A minibinder against an Actinomycetes nucleic acid-binding protein

The starting design was a 65-residue minibinder that laid two helices against its target, a nucleic acid-binding protein from Actinomycetes. All structures and binding outcomes here were predicted by computation, not measured.

Target sequence: MYLIDTNVLIDAKNRHYAFDIVPAFWDWLKQGHKAGKVFTVEKVAEEILGTADELAAWLRKLPPAFRLTPHPKDTASLTALSKWASSGHYTSAAVSTFLSSADYFLVAQACSHHCVVVTHETADPASKRRVKIPDACAALKVVP

Starting binder: MSEEEKRELFKALAEALKSGKIKKIEMDGKVYTVSPDDKAQPAITLLRSINFLERKPEEFKKLLN

The predicted pose of the binder on its target:
Amino acid sequence: MYLIDTNVLIDAKNRHYAFDIVPAFWDWLKQGHKAGKVFTVEKVAEEILGTADELAAWLRKLPPAFRLTPHPKDTASLTALSKWASSGHYTSAAVSTFLSSADYFLVAQACSHHCVVVTHETADPASKRRVKIPDACAALKVVP
Amino acid sequence: MSEEEKRELFKALAEALKSGKIKKIEMDGKVYTVSPDDKAQPAITLLRSINFLERKPEEFKKLLN
Repeated sequence: MYLIDTNVLIDAKNRHYAFDIVPAFWDWLKQGHKAGKVFTVEKVAEEILGTADELAAWLRKLPPAFRLTPHPKDTASLTALSKWASSGHYTSAAVSTFLSSADYFLVAQACSHHCVVVTHETADPASKRRVKIPDACAALKVVP
Repeated sequence: MSEEEKRELFKALAEALKSGKIKKIEMDGKVYTVSPDDKAQPAITLLRSINFLERKPEEFKKLLN
């Protein structure tokens, strides 16, 4: 199973690769979901659905199950990730930004659902000012 | 490289993945397996390739050789 980051879908739309040029690509994502392999999380979807553009329209046509909603089973992963982020490596501002972001839910839910995270971010374990998705994934043993 | 050239390279990779001839692809030192039996792998591979195309378009072009 794959969980897709907001920025990956936004990058695909903003470069006009799929809707105008490769319409089959967006159908492949839908087919991956129908096969039980491709999802996103509700927090990621909210960032997209707040727009009135073509990507939001495409996302609304997918079944609600495409967006993983928060569930009590996610609590252990959310708690572990929060404790890891707050362990002292990162600045208070970086921790606050991460815990209020879709990235926090994306990584935690990937852990509880045993998913691979699809992201364009690259790891930066030395950074104290920004929690990067691959570094958060490594902390929870989630494959990015 | 122009935006139009990048779009054509992206289309070419999509067609190569659709044909099922690509079994493995390397981007940024990572190797990804593409199985024709996994409906998600071609789409996920294309998603991963977007950032690679933007950062390293000449290396992306080599994927199509």

The binder's second helix supplied the hydrophobic center of the interface, where A43, I44, L46 and L47 covered a patch including target Y2, F25, W28 and L29. Further along, binder N51 hydrogen-bonded to the backbone of target H120, and binder E54 formed a salt bridge with target R15. The first helix ran across target Y17, I21, V22 and W28. Each candidate was compared with the reference, meaning the best design up to that point.

1. K18E, in the first helix, scored about level with the starting design, which remained the reference. Glutamate rested against target W28 as lysine had, suggesting that this contact did not require a positive charge. Binder L53 and E54 lost their contacts with target Y17 at no evident net cost.

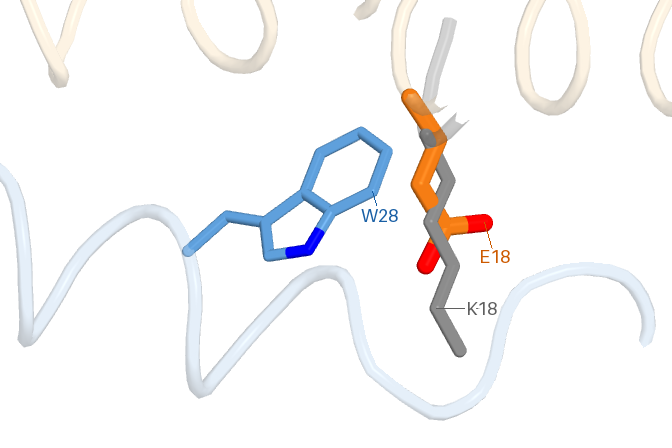
K18E beside target W28, with the old side chain gray, the new one orange and the target blue. Throughout, dashed lines are the polar contacts of just the one model drawn; the text goes by what most predictions agree on, which may be fewer bonds.

2. A43L, in the second helix, left the score essentially unchanged and was not kept. Leucine retained target W28 and L29 and reached F25. Elsewhere, binder D38 gained target Y2 while binder I44 lost target I4. The site apparently had room for more bulk without rewarding it.

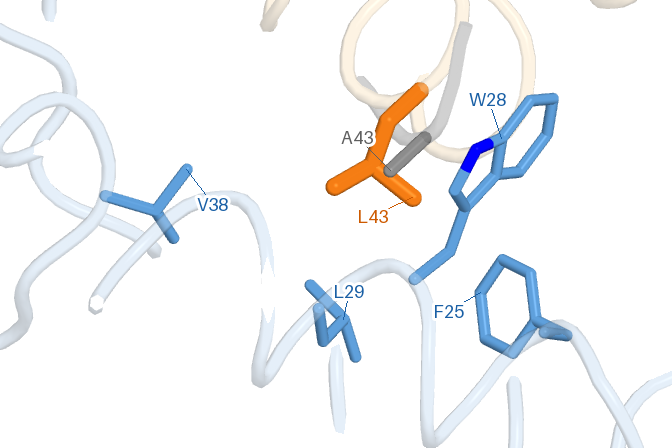
A43L with target F25, W28, L29 and V38.

3. L17I, in the first helix, was superior by the score and became the reference. Both isomers contacted target W28, but the helix's other contacts shifted. Binder E3 gained a salt bridge with target R15, binder R7 moved from target Y17 and I21 to R15, and binder F10 lost target V22. The new charge pair may have outweighed the losses and the approach of positive binder K6 to target R15.

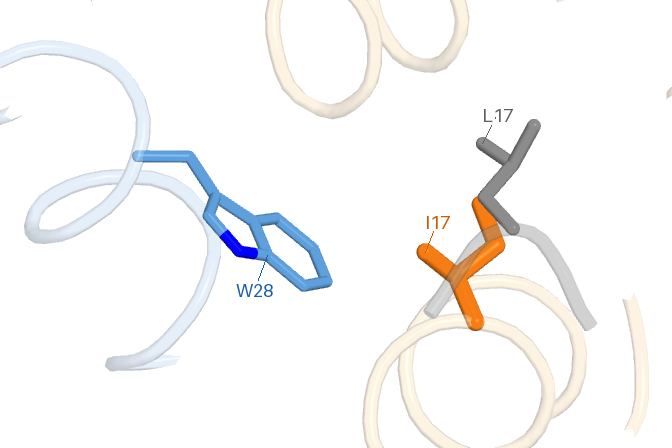
L17I beside target W28.

4. F10W, also in the first helix, proved superior by the score and was carried forward with L17I. Tryptophan lay against target H16 and Y17, as phenylalanine had, while packing between binder R7 and target R15, and between binder A43 and target F25, disappeared. The broader ring may have covered the same partners more fully.

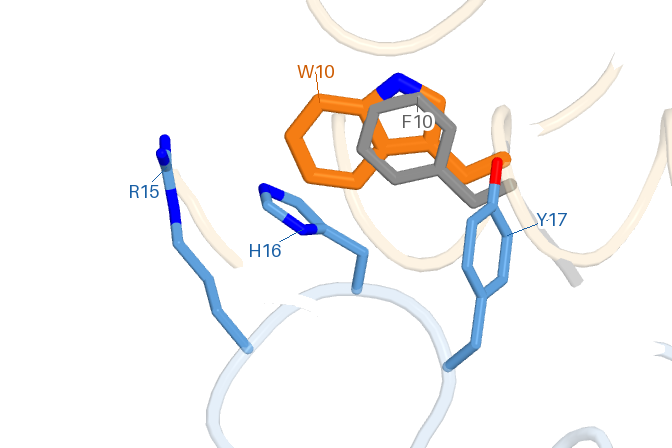
F10W with target R15, H16 and Y17.

5. K30V, in the second strand, was far inferior by the score. The lysine had made no consistent target contact, and the candidate could not be placed reliably on the target. No lost contact explained this, though an effect on the binder's own fold was possible.

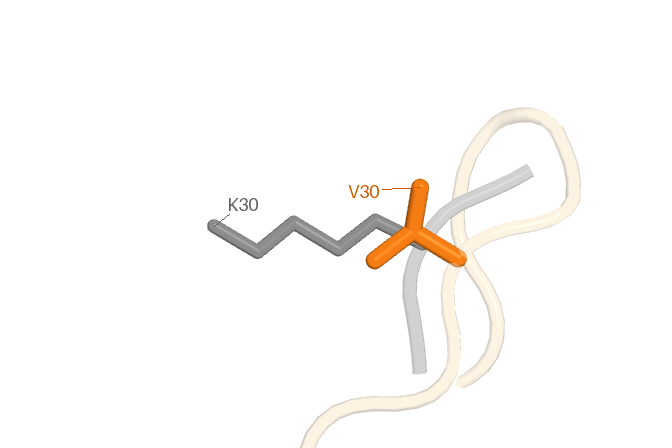
K30V overlaid on the reference pose, with no target residue near enough to draw.

6. With L46R, in the second helix, the score was far inferior. Leucine had nestled among target Y17, F25 and W28, with a backbone hydrogen bond to Y17. Arginine yielded no dependable binding arrangement, plausibly because burying a charge in this aromatic patch was costly.

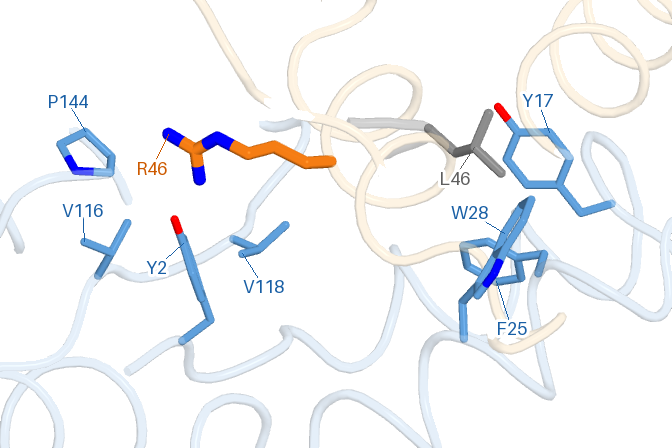
L46R overlaid on the reference pose, with target residues including Y17, F25 and W28.

7. K39V, in the loop before the second helix, gave a far inferior score. Lysine had only grazed target W28 and Q31, whereas valine settled against Q31, and binder I44 gained target V118. These added contacts did not account for the decline.

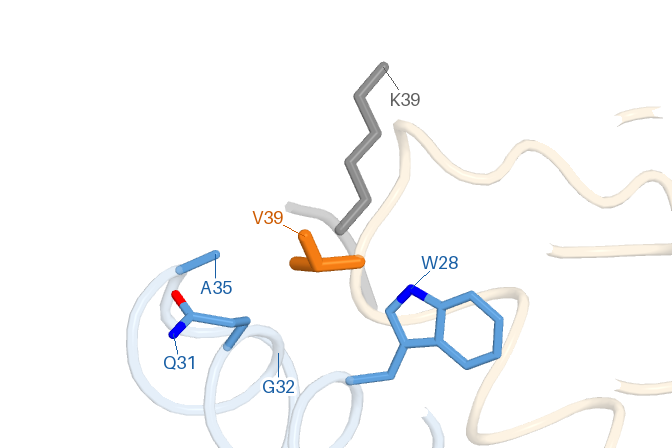
K39V with target W28, Q31, G32 and A35.

8. K18R was far inferior by the score, despite preserving the charge. Arginine still met target W28, while binder I44 gained target V118 and binder I50 gained target A12. Since glutamate had been tolerated earlier, the bulky guanidinium group may have been the difficulty, but the contacts showed no clear cause.

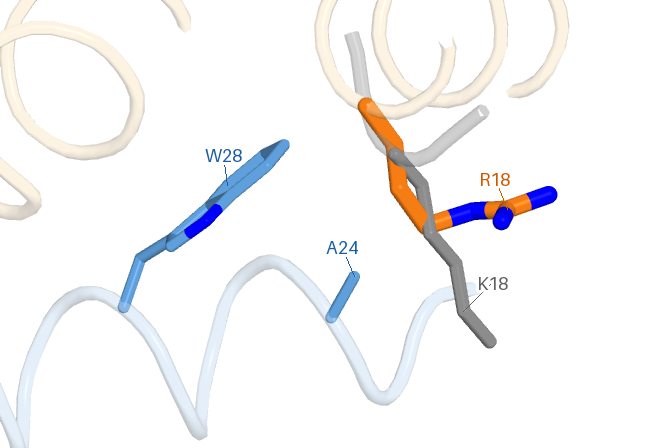
K18R with target A24 and W28.

9. R7E, in the first helix, scored as far inferior to the reference. Arginine had only brushed target R15, yet the glutamate candidate had no reliable placement. An acid near a target arginine might have seemed complementary, and so faint an original contact did not explain the loss.

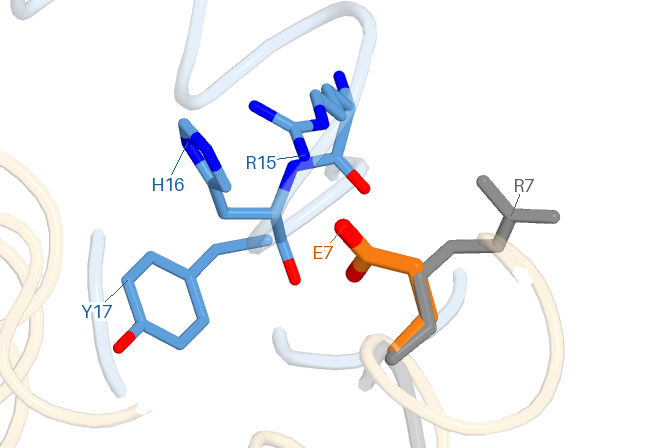
R7E overlaid on the reference pose, with target R15, H16 and Y17.

10. P36F, in the loop before the second helix, was far inferior by the score. Phenylalanine reached target W28, where proline had had no stable partner, and binder R7 and W10 gained contacts. However, binder E3 lost its salt bridge to target R15, and binder L46 its backbone hydrogen bond to target Y17. Replacing the rigid proline may have shifted the binder at the expense of these polar links.

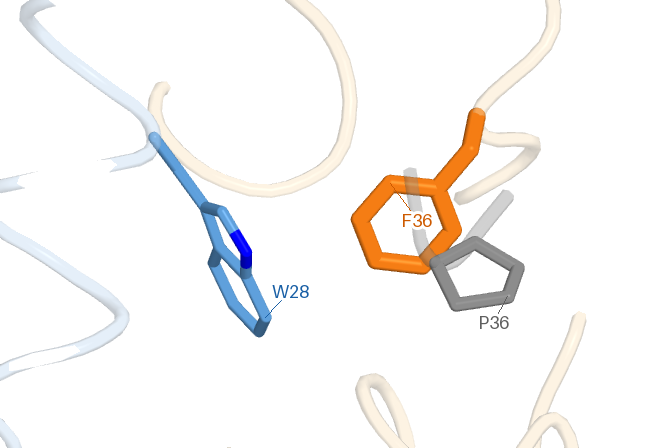
P36F beside target W28, with the old binder overlaid on the new pose.

11. R48L, in the second helix, produced a far inferior score. Arginine had skimmed target V116, V117 and P144, and leucine held no lasting contact. This position at the rim may have suited a long, charged side chain better than an uncovered hydrophobic one.

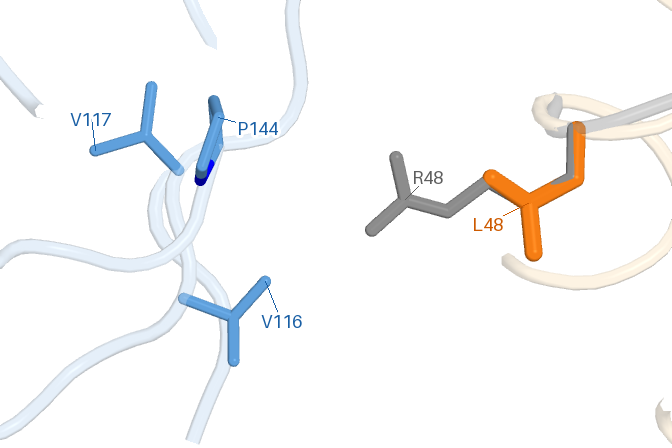
R48L with target V116, V117 and P144.

12. L47F, in the middle of the second helix, was inferior by the score. Phenylalanine kept target V8, F25 and V118 and added I4 and L29, but the backbone hydrogen bond to target H120 vanished. Fitting the larger ring probably displaced the backbone from that partner.

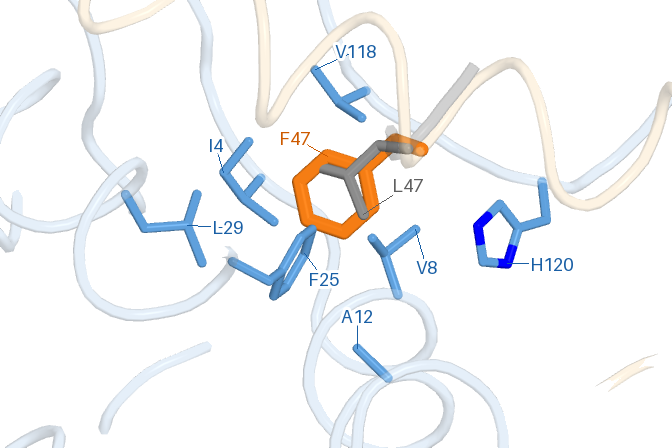
L47F with target I4, V8, A12, F25, L29, V118 and H120.

13. I44V, in the second helix, came out far inferior by the score. Valine kept target Y2 and added V118, but binder L46 lost both its packing and its hydrogen bond with target Y17. Binder W10 traded target H16 for V22 and F25, and binder R7 gained target Y17. Trimming this side chain seemed to reseat both helices.

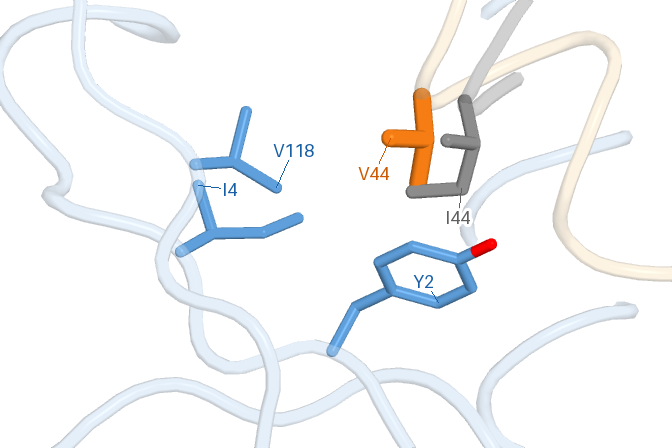
I44V with target Y2, I4 and V118.

14. T45I, in the second helix, was superior by the score and joined L17I and F10W in the reference. Neither side chain consistently touched the target, so direct contacts offered no explanation. Isoleucine generally suits helices better than threonine and may have steadied this one.

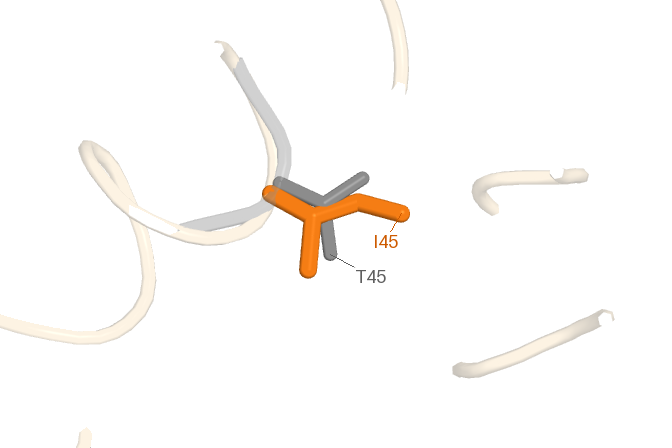
T45I, with no target residue near enough to draw.

15. K18P was inferior to the new reference by the score. Proline preserved the contact with target W28. It lacks a backbone amide hydrogen and restricts backbone geometry, so strain in the first helix was a plausible cause.

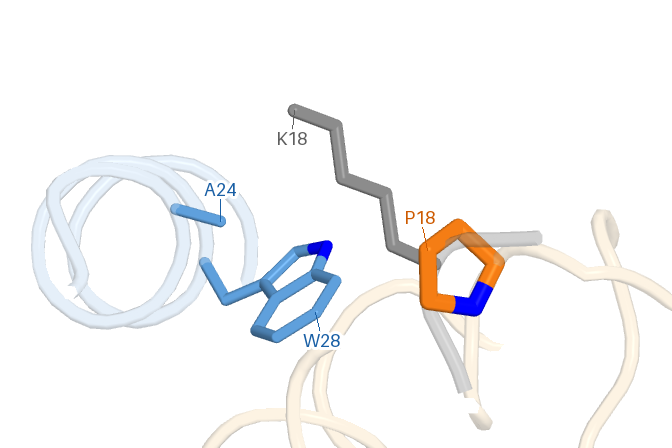
K18P with target A24 and W28.

16. R7E, now tried with T45I present, was again far inferior by the score. In this reference, arginine hydrogen-bonded to the backbone of target R15; glutamate instead leaned on target H16. Binder E3 lost its salt bridge to target R15 and binder K11 lost target V22. New contacts, including a hydrogen bond from binder W10 to target Y17, did not compensate. Both R7E results suggested that arginine helped position the first helix.

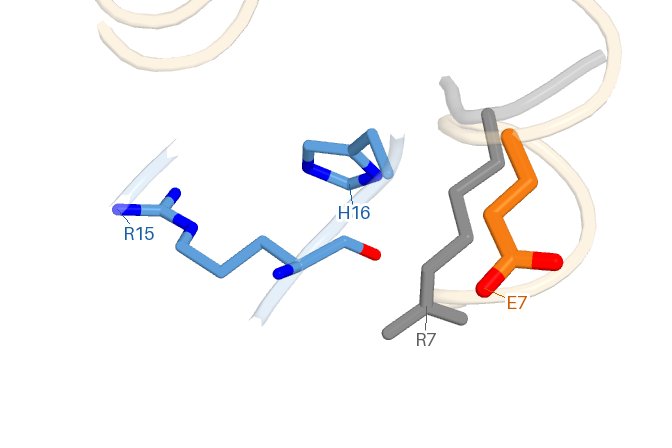
R7E with target R15 and H16.

17. A40S, at the start of the second helix, made no appreciable difference to the score and was not adopted. Serine met target K37 just as alanine had, and its hydroxyl found no new target partner.

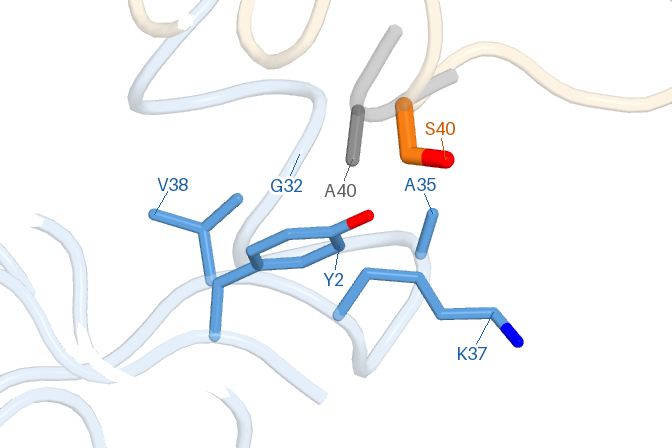
A40S with target Y2, G32, A35, K37 and V38.

18. D38N, in the preceding loop, roughly tied with the reference, which stayed in place. Aspartate's marginal contact with target K37 disappeared, suggesting that this charge pairing had mattered little. Binder L47 also lost packing against target V8, and binder N51 against target H120.

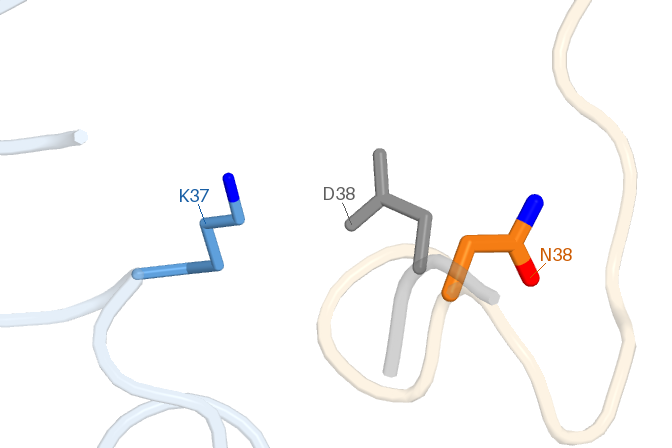
D38N beside target K37.

The best design was candidate 14, L17I+F10W+T45I. It was far superior to the start by the score, and its interface was predicted with confidence.

Final binder: MSEEEKRELWKALAEAIKSGKIKKIEMDGKVYTVSPDDKAQPAIILLRSINFLERKPEEFKKLLN

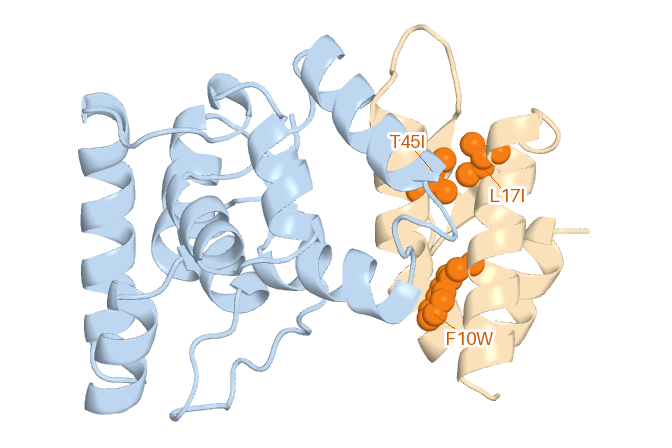
The final complex, with the target pale blue, the binder pale orange and the side chains of L17I+F10W+T45I as orange spheres.

For this target, the predictions favored an aliphatic center on the second helix: binder I44 against target Y2, binder L46 among target Y17, F25 and W28, and binder L47 against target V8, F25 and V118. On the first helix, they preferred tryptophan at binder position 10, against target H16 and Y17, and isoleucine at 17, against target W28. Polar links framed this packing. Binder E3 and E54 paired with target R15, whose backbone hydrogen-bonded to binder R7. Further hydrogen bonds joined binder L46 and S49 to target Y17, and binder L47 and N51 to target H120.

Outside the center, the predictions favored isoleucine at binder position 45 and retaining binder K30, P36, K39 and R48 over the hydrophobic replacements tried. Within the binder, they disfavored an acid at 7, arginine or proline at 18, a shorter side chain at 44, arginine at 46 and phenylalanine at 47. Extra packing did not improve predicted binding when the existing polar links to target R15, Y17 or H120 were lost with it.